The target is glucosidase 2 subunit beta from passerine birds (Passeriformes), possibly a single domain of it: MDFGPEGEFSYLYNQCWELGTSEYLYRLCPFQRVTQRPKNGGAETNLGLWGSWAGPEGDKFGAQKYEGGTGCWQGPNRATTVRLRCGRDTAVTAASEPSRCEYLLELETPAACREPDTPGHEEHDEL

The starting design is an 82-residue minibinder: MKIKFTKKQRKKAKRVVRRIVKYAGIKKFVKMFASALKKQGQLNKIIKKAIKSAKKAKKPTKRTLNKLATIILKLIKAVEKK

Backbone model:
Amino acid sequence: MDFGPEGEFSYLYNQCWELGTSEYLYRLCPFQRVTQRPKNGGAETNLGLWGSWAGPEGDKFGAQKYEGGTGCWQGPNRATTVRLRCGRDTAVTAASEPSRCEYLLELETPAACREPDTPGHEEHDEL
Amino acid sequence: MKIKFTKKQRKKAKRVVRRIVKYAGIKKFVKMFASALKKQGQLNKIIKKAIKSAKKAKKPTKRTLNKLATIILKLIKAVEKK
């Protein structure tokens, strides 16, 4: 399982984050699955199982794809794209269903923050 | 405990520590990685002491940086077995 070029996303494994909207509570368990459940009670629905990193070319780790969720009447099996963004905290910050049974979540994490590479290595690093 | 991480692995882990600490601070780094390592049953007394020391510092010392990098490396090893 690929946790990033430097392993920066490894801390997300085996943990879950939730976001409530007006109707649903969305639950993202990175590298495992995405679910939703109605706020008024009811069954949890699988919105996709871990598939792959799905960011655009040049930004592979900018998004995750979760697929093969619960079947959807007159639609594809449920699937979710999770966009990763740089943030100071780890949190799911947005959730929507832009197409029938196709979901979009946004995950903020310090692990998604990038800086330019530093030329050479620091001499004060003792080894 | 014997540490079986290469120089290249440590260099990569130190880059992650520096980047996350610079952007989010040491307390957020600890919340992210030490909590995750604890869930894997891998948080030991040496690492707990390093965490306590690191939370008091405005910036990690070189020794503290090495210990924080070890947290990342142990976590990667623990989760890759899954």

The site is mostly loops, with target Ser10, Tyr11, Pro110 and Ala111 in helices and Cys86 in a strand. Binder helix 1 faces target Glu6, Glu8, Pro110 and Cys113. Helix 2 meets target Tyr11, Gln15 and Asp89, and helix 4 lies along the target's N-terminal stretch.

All structures and outcomes here are computational predictions, and none comes from an assay. Each mutant is made from, and compared with, the best design so far, called the parent.

## Mutant 1: positions 15 and 20

Here p.Arg15Lys and p.Ile20Arg are modeled together in helix 1, and they appear to impair binding severely. In the parent, Arg15 forms a salt bridge with target Glu6, and Ile20 rests against target Pro110. The mutant has no reliable pose. Placing a charge against a nonpolar proline ring is a plausible cause, though the substitutions cannot be separated.

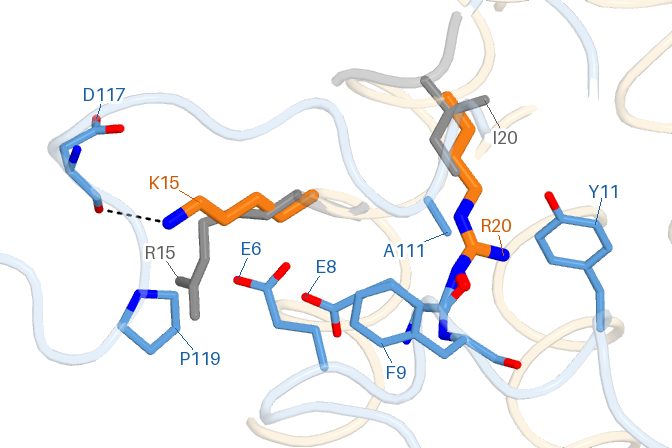
p.Ile20Arg and p.Arg15Lys near target Glu6, Glu8, Tyr11 and Ala111, with old side chains gray, new ones orange and target residues blue. Throughout, dashed lines are the polar contacts of just the one model drawn; the discussion ignores those that don't recur across predictions.

## Mutant 2: positions 22 and 32

The p.Lys22Arg, p.Met32Asn variant is predicted to bind less avidly than the parent. Binder residue 22 trades a salt bridge with target Glu115 for contact with Pro116. In helix 2, Met32 spans target Tyr11 and Pro110, whereas Asn32 leaves the proline and hydrogen-bonds to Gln15 and the Tyr11 backbone. The pose shifts, and either substitution could be responsible.

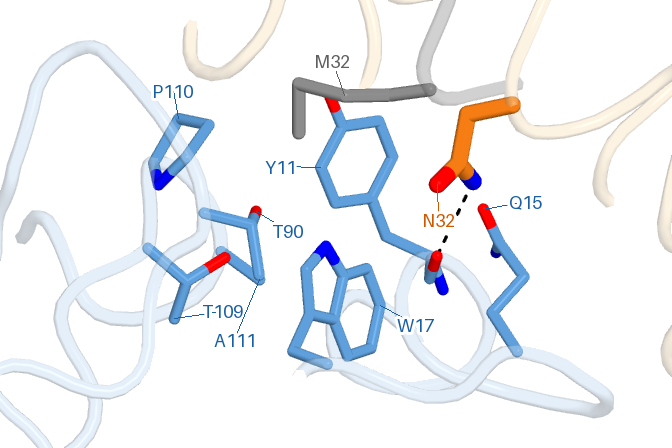
p.Met32Asn among target Tyr11, Gln15 and Pro110.

## Mutant 3: position 32

The p.Met32Gln substitution reduces predicted affinity. Glutamine hydrogen-bonds to target Tyr11 and Gln15 and reaches Trp17, but gives up Pro110, and the pose again shifts. Polar groups must shed water to enter an interface, so the new bonds may not repay the loss of methionine's nonpolar packing.

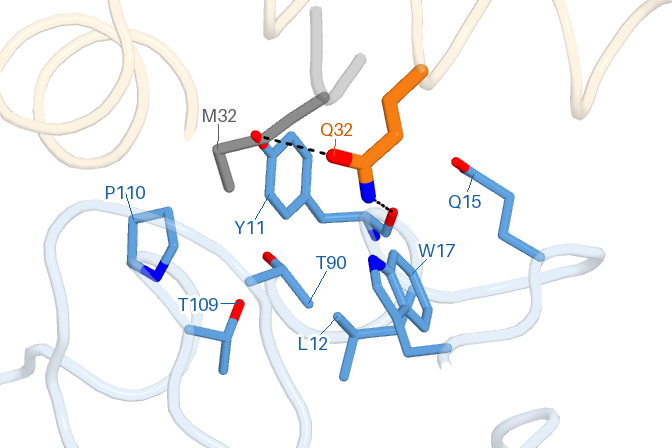
p.Met32Gln with target Tyr11, Gln15, Trp17 and Pro110.

## Mutant 4: position 32

Applied alone, p.Met32Asn is predicted to be detrimental to binding. Asn32 contacts target Tyr11 and Gln15 but not Pro110, and binder Ala36 loses Tyr11. The asparagine is therefore enough to cause a predicted loss without mutant 2's other substitution, probably because a short amide covers this nonpolar patch poorly.

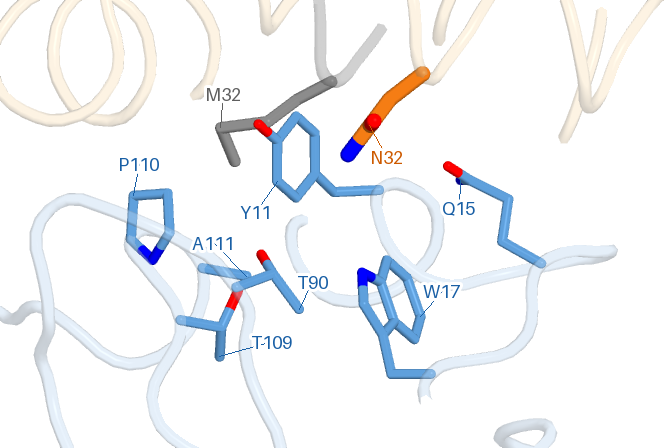
p.Met32Asn beside target Tyr11, Gln15 and Pro110.

## Mutant 5: positions 32 and 62

Against the parent, p.Met32Ile with p.Lys62His is predicted to be weaker. Ile32 keeps both target Tyr11 and Pro110, while His62 in helix 4 loses the lysine's contact with target Glu126. Branched isoleucine may fit less well than flexible methionine, or the change at 62 may matter.

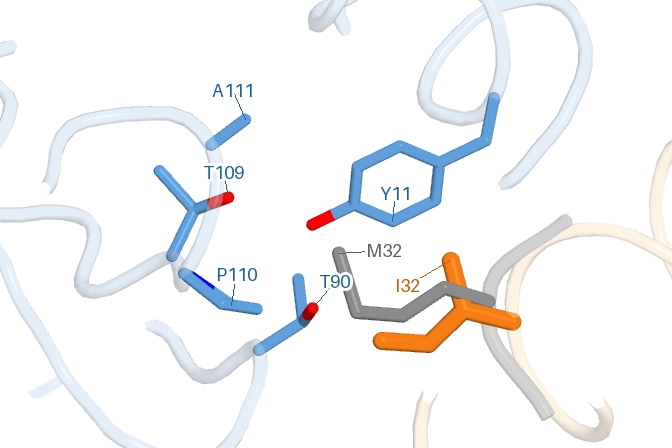
p.Met32Ile with target Tyr11 and Pro110.

## Mutant 6: positions 18 and 33

Weaker binding is computed for p.Arg18Tyr with p.Phe33Val. Binder position 18, in helix 1, has no lasting target contact with either side chain. Phe33 in helix 2 lies against target Tyr11, which the smaller valine only grazes, and binder Met32 loses Pro110. Reduced cover for the tyrosine is the likelier explanation.

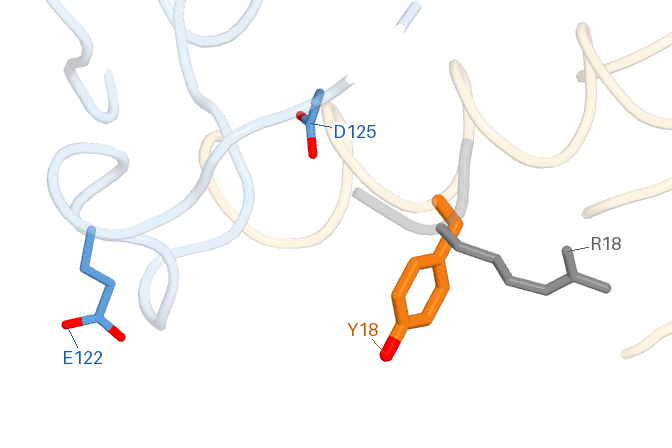
p.Arg18Tyr with target Glu122 and Asp125.

## Mutant 7: positions 11 and 20

Modeled together, p.Lys11Asn and p.Ile20Lys appear to impair binding severely. No dependable pose emerges. Binder Lys11 has no stable target contact to lose, so suspicion falls on helix 1 position 20, where a positive charge again replaces the isoleucine against target Pro110.

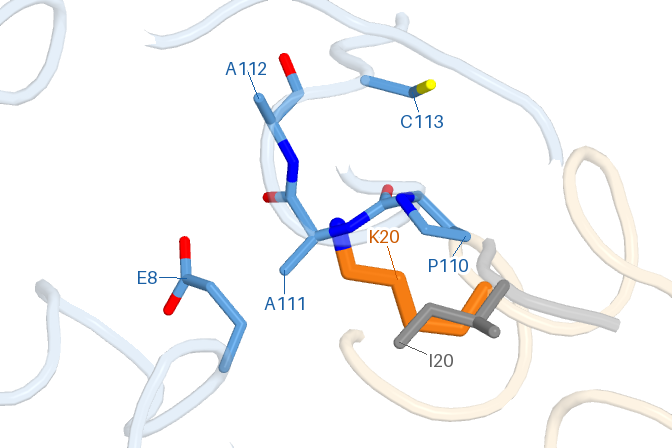
p.Ile20Lys, laid onto the parent's pose, near target Glu8, Pro110 and Ala111.

## Mutant 8: positions 28 and 39

The p.Lys28Ile, p.Lys39Ser variant is expected to bind about as well as the parent, which is retained. These helix 2 substitutions remove a salt bridge to target Asp89 and a hydrogen bond to target Gln15, leaving only glancing contacts. Binder Lys31 takes over the bridge to Asp89, which may cushion the loss.

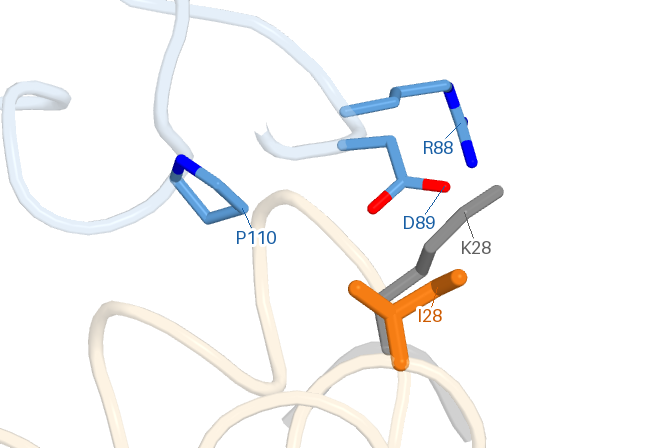
p.Lys28Ile near target Arg88, Asp89 and Pro110.

## Mutant 9: position 28

The p.Lys28Arg substitution is neutral for predicted affinity, so the parent stands. Arginine preserves the salt bridge to target Asp89 and adds packing against target Arg88. That also brings two positive charges close together, perhaps offsetting the extra contact.

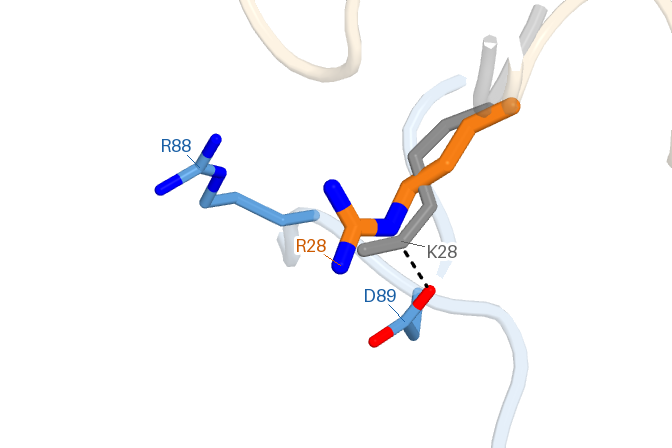
p.Lys28Arg beside target Arg88 and Asp89.

## Mutant 10: positions 36 and 80

Applied together, p.Ala36Tyr and p.Glu80Val are predicted to be highly detrimental. Binder position 80 has no steady contact before or after. Ala36 in helix 2 sits against target Tyr11. Tyr36 adds contact with target Gln15 and a hydrogen bond to the Tyr13 backbone, while binder Lys39 loses Gln15. The ring may be too bulky for this spot.

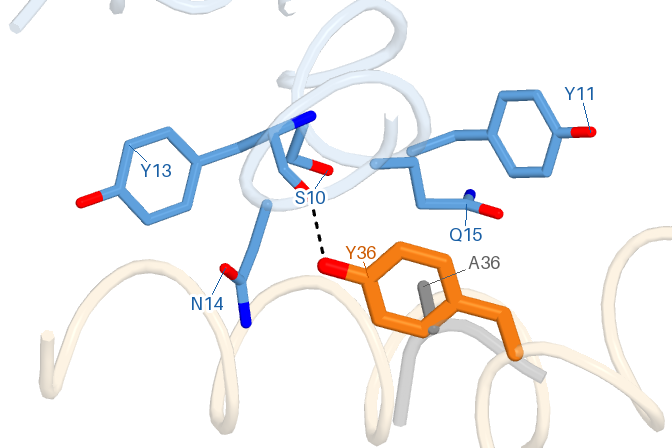
p.Ala36Tyr among target Tyr11, Tyr13 and Gln15.

## Mutant 11: positions 18 and 19

Against the parent, p.Arg18Lys with p.Arg19Tyr is predicted to be equivalent, and the pair is not kept. Lys18 merely brushes target Asp125 and Glu126. Tyr19 gives up the arginine's salt bridges from helix 1 to target Glu6 and Glu8, but lies against Ala111, Cys113 and Arg114 and hydrogen-bonds to the Ala111 backbone. Packing seems able to stand in for charge pairing here.

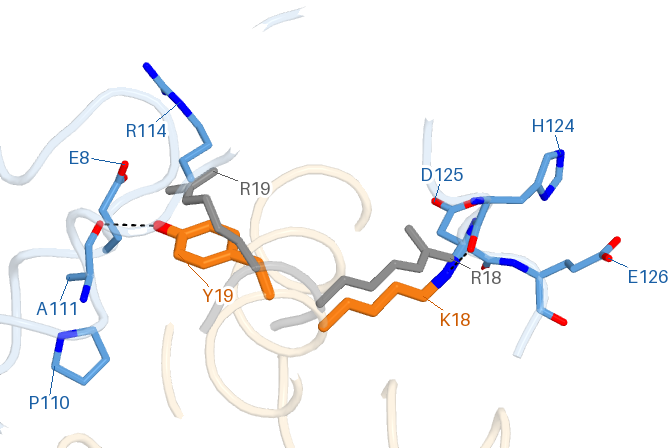
p.Arg19Tyr and p.Arg18Lys with target Glu8, Ala111, Arg114, Asp125 and Glu126.

## Mutant 12: position 40

Essentially unaltered binding is computed for p.Gln40Arg, and the parent is unchanged. Both helix 2 side chains only skim target Tyr13 and Asn14. Neither target residue is acidic, so the new charge presumably finds no partner.

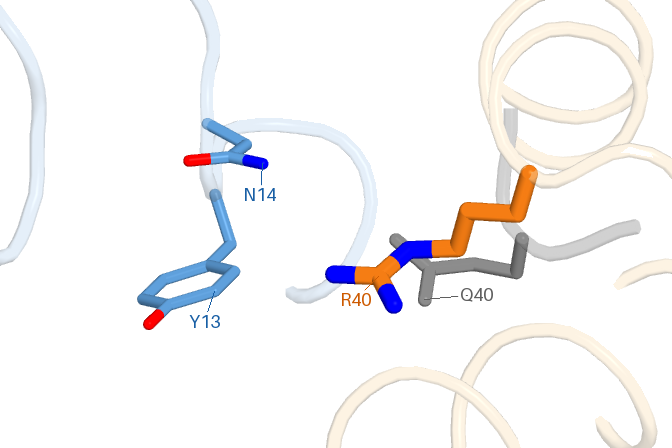
p.Gln40Arg near target Tyr13 and Asn14.

## Mutant 13: position 72

The substitution modeled here is p.Ile72Phe, and it appears to enhance binding. Ile72 in helix 4 makes no lasting target contact, whereas phenylalanine reaches target Gly7 and Glu8. Glycine leaves its backbone exposed, which plausibly suits a flat ring. Binder Lys82 also gains a backbone hydrogen bond to target Met1. This mutant becomes the parent, despite losing binder Lys39's hydrogen bond to target Gln15.

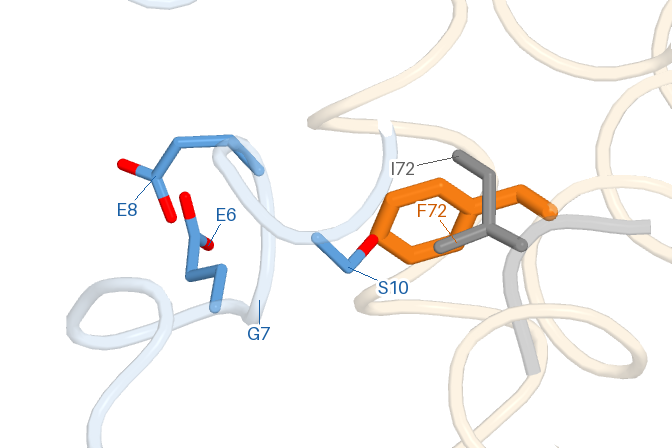
p.Ile72Phe with target Gly7 and Glu8.

## Mutant 14: position 39

The p.Lys39Leu variant is predicted to bind about as well as the new parent, and is not carried forward. Leucine rests against target Gln15 just as lysine does, suggesting that this contact needs no charge.

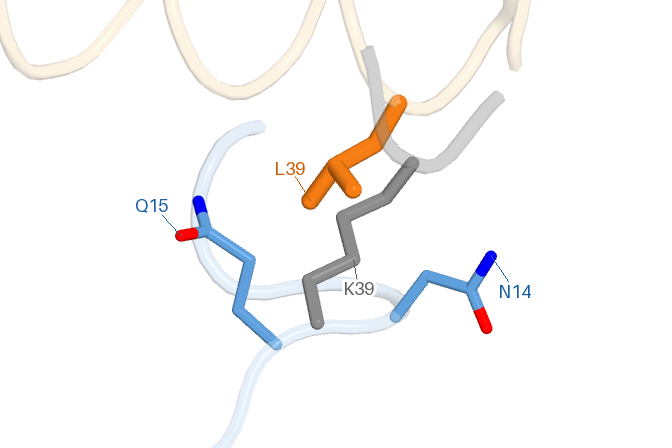
p.Lys39Leu beside target Asn14 and Gln15.

## Mutant 15: positions 20 and 79

Together, p.Ile20Leu and p.Val79Leu reduce predicted affinity. Leu20 keeps target Pro110 and Ala111 and adds Tyr11. In helix 4, Leu79 keeps target Phe3 and adds Ser10 and Tyr13. However, binder Met32 loses Pro110, Phe33 loses Tyr11 and Leu75 loses Ser10. Even conservative substitutions can apparently disturb their neighbors' packing.

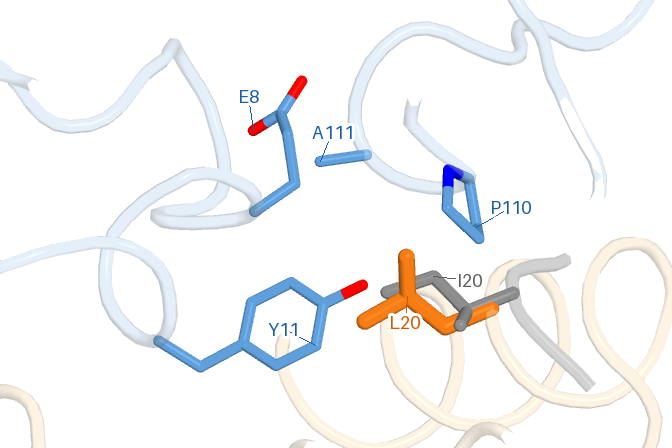
p.Ile20Leu with target Tyr11, Pro110 and Ala111.

## Mutant 16: positions 36 and 75

Applied to this parent, p.Ala36Tyr with p.Leu75Ile is predicted to be highly detrimental. Ile75 in helix 4 retains leucine's contacts with target Ser10 and Tyr11. Tyr36 extends beyond target Tyr11 to Tyr13 and Gln15, and binder Lys82 loses its bond to target Met1. Tyr36 is shared with mutant 10, which strengthens the case for crowding, though it is never tested alone.

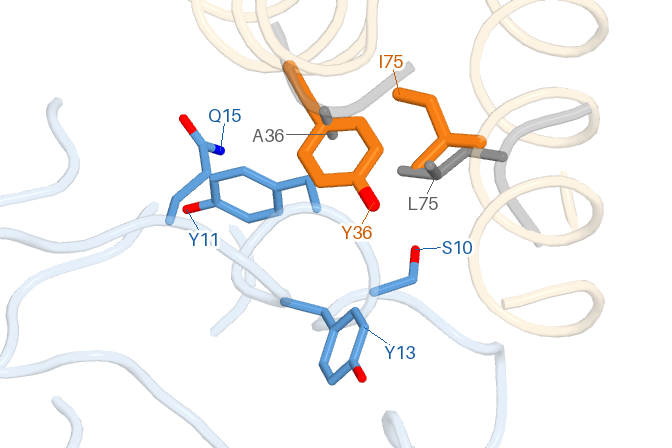
p.Ala36Tyr and p.Leu75Ile around target Ser10, Tyr11, Tyr13 and Gln15.

## Mutant 17: positions 33 and 72

Against the parent, p.Phe33Gln with p.Phe72Leu is predicted to be much weaker. Gln33 hardly reaches target Tyr11, and Leu72 exchanges packing on target Gly7 and Glu8 for faint contact with Gly7 and Ser10. Mutants 6 and 13 suggest that both lost rings contribute, but their shares are unknown.

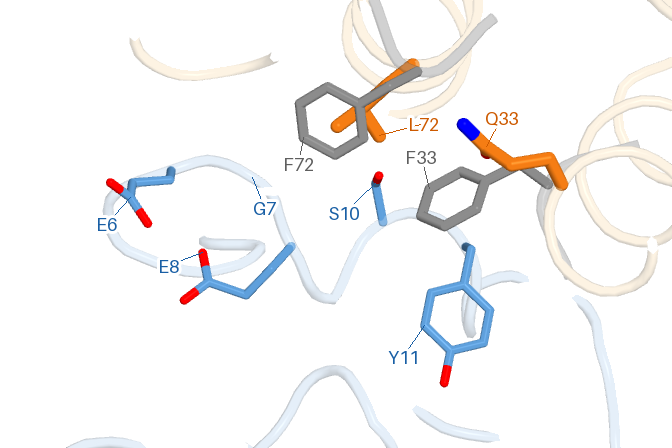
p.Phe72Leu and p.Phe33Gln with target Gly7, Glu8, Ser10 and Tyr11.

## Mutant 18: positions 28 and 82

Tighter binding is computed for p.Lys28Arg with p.Lys82Ile, and both are kept. Arg28 again bridges to target Asp89 while lying close to Arg88. At the binder's C terminus, Ile82 retains contact with target Tyr13 and the backbone bond to Met1, and now also packs against that methionine. Since p.Lys28Arg was neutral in the earlier parent, this nonpolar contact is the likelier source of the gain, although no mutant isolates it.

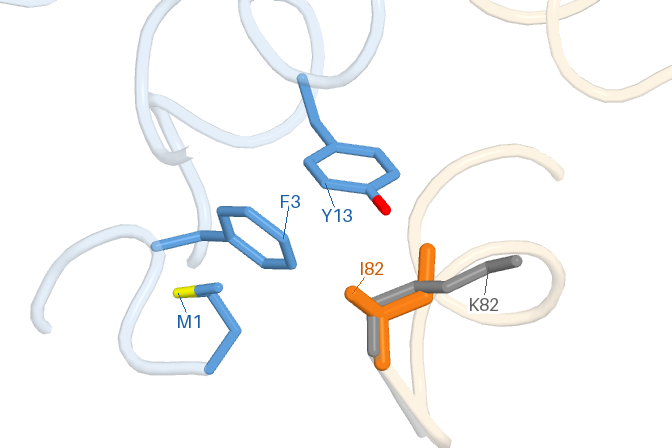
p.Lys82Ile with target Met1, Phe3 and Tyr13.

## The resulting design

The best design overall is mutant 18, carrying p.Lys28Arg, p.Ile72Phe and p.Lys82Ile: MKIKFTKKQRKKAKRVVRRIVKYAGIKRFVKMFASALKKQGQLNKIIKKAIKSAKKAKKPTKRTLNKLATIFLKLIKAVEKI

It is predicted to bind far better than the starting design, and its interface is modeled with confidence.

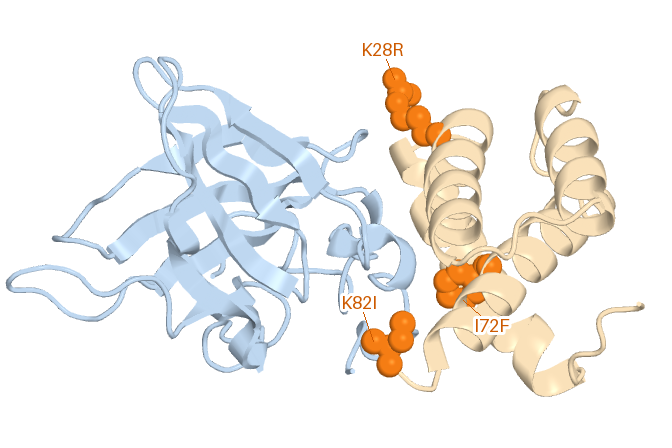
The final complex, with the target pale blue, the binder pale orange and side chains that differ from the start as orange spheres.

## What this target wants

The predictions favor nonpolar cover for target Tyr11 and Pro110: isoleucine at binder position 20, methionine at 32, phenylalanine at 33 and a small alanine at 36. Of these, only position 32 is tested alone. Along the target's N-terminal stretch, they favor phenylalanine at binder 72 over Gly7 and probably isoleucine at 82 against Met1, with Leu75, Ile76 and Val79 retained.

Charged contacts look more negotiable. Binder Arg15 and Arg19 pair with target glutamates, and Arg28 with Asp89, yet positions 19, 28, 39 and 40 accept substitutions with little predicted change. Binder Tyr23, against target Cys86 and Cys113, remains untested.

The predictions argue against a positive charge at binder position 20, an amide at 32, tyrosine at 36, and smaller side chains at 33 or 72. Extra hydrogen bonds do not appear to compensate for disturbing the packing around target Tyr11 and Pro110.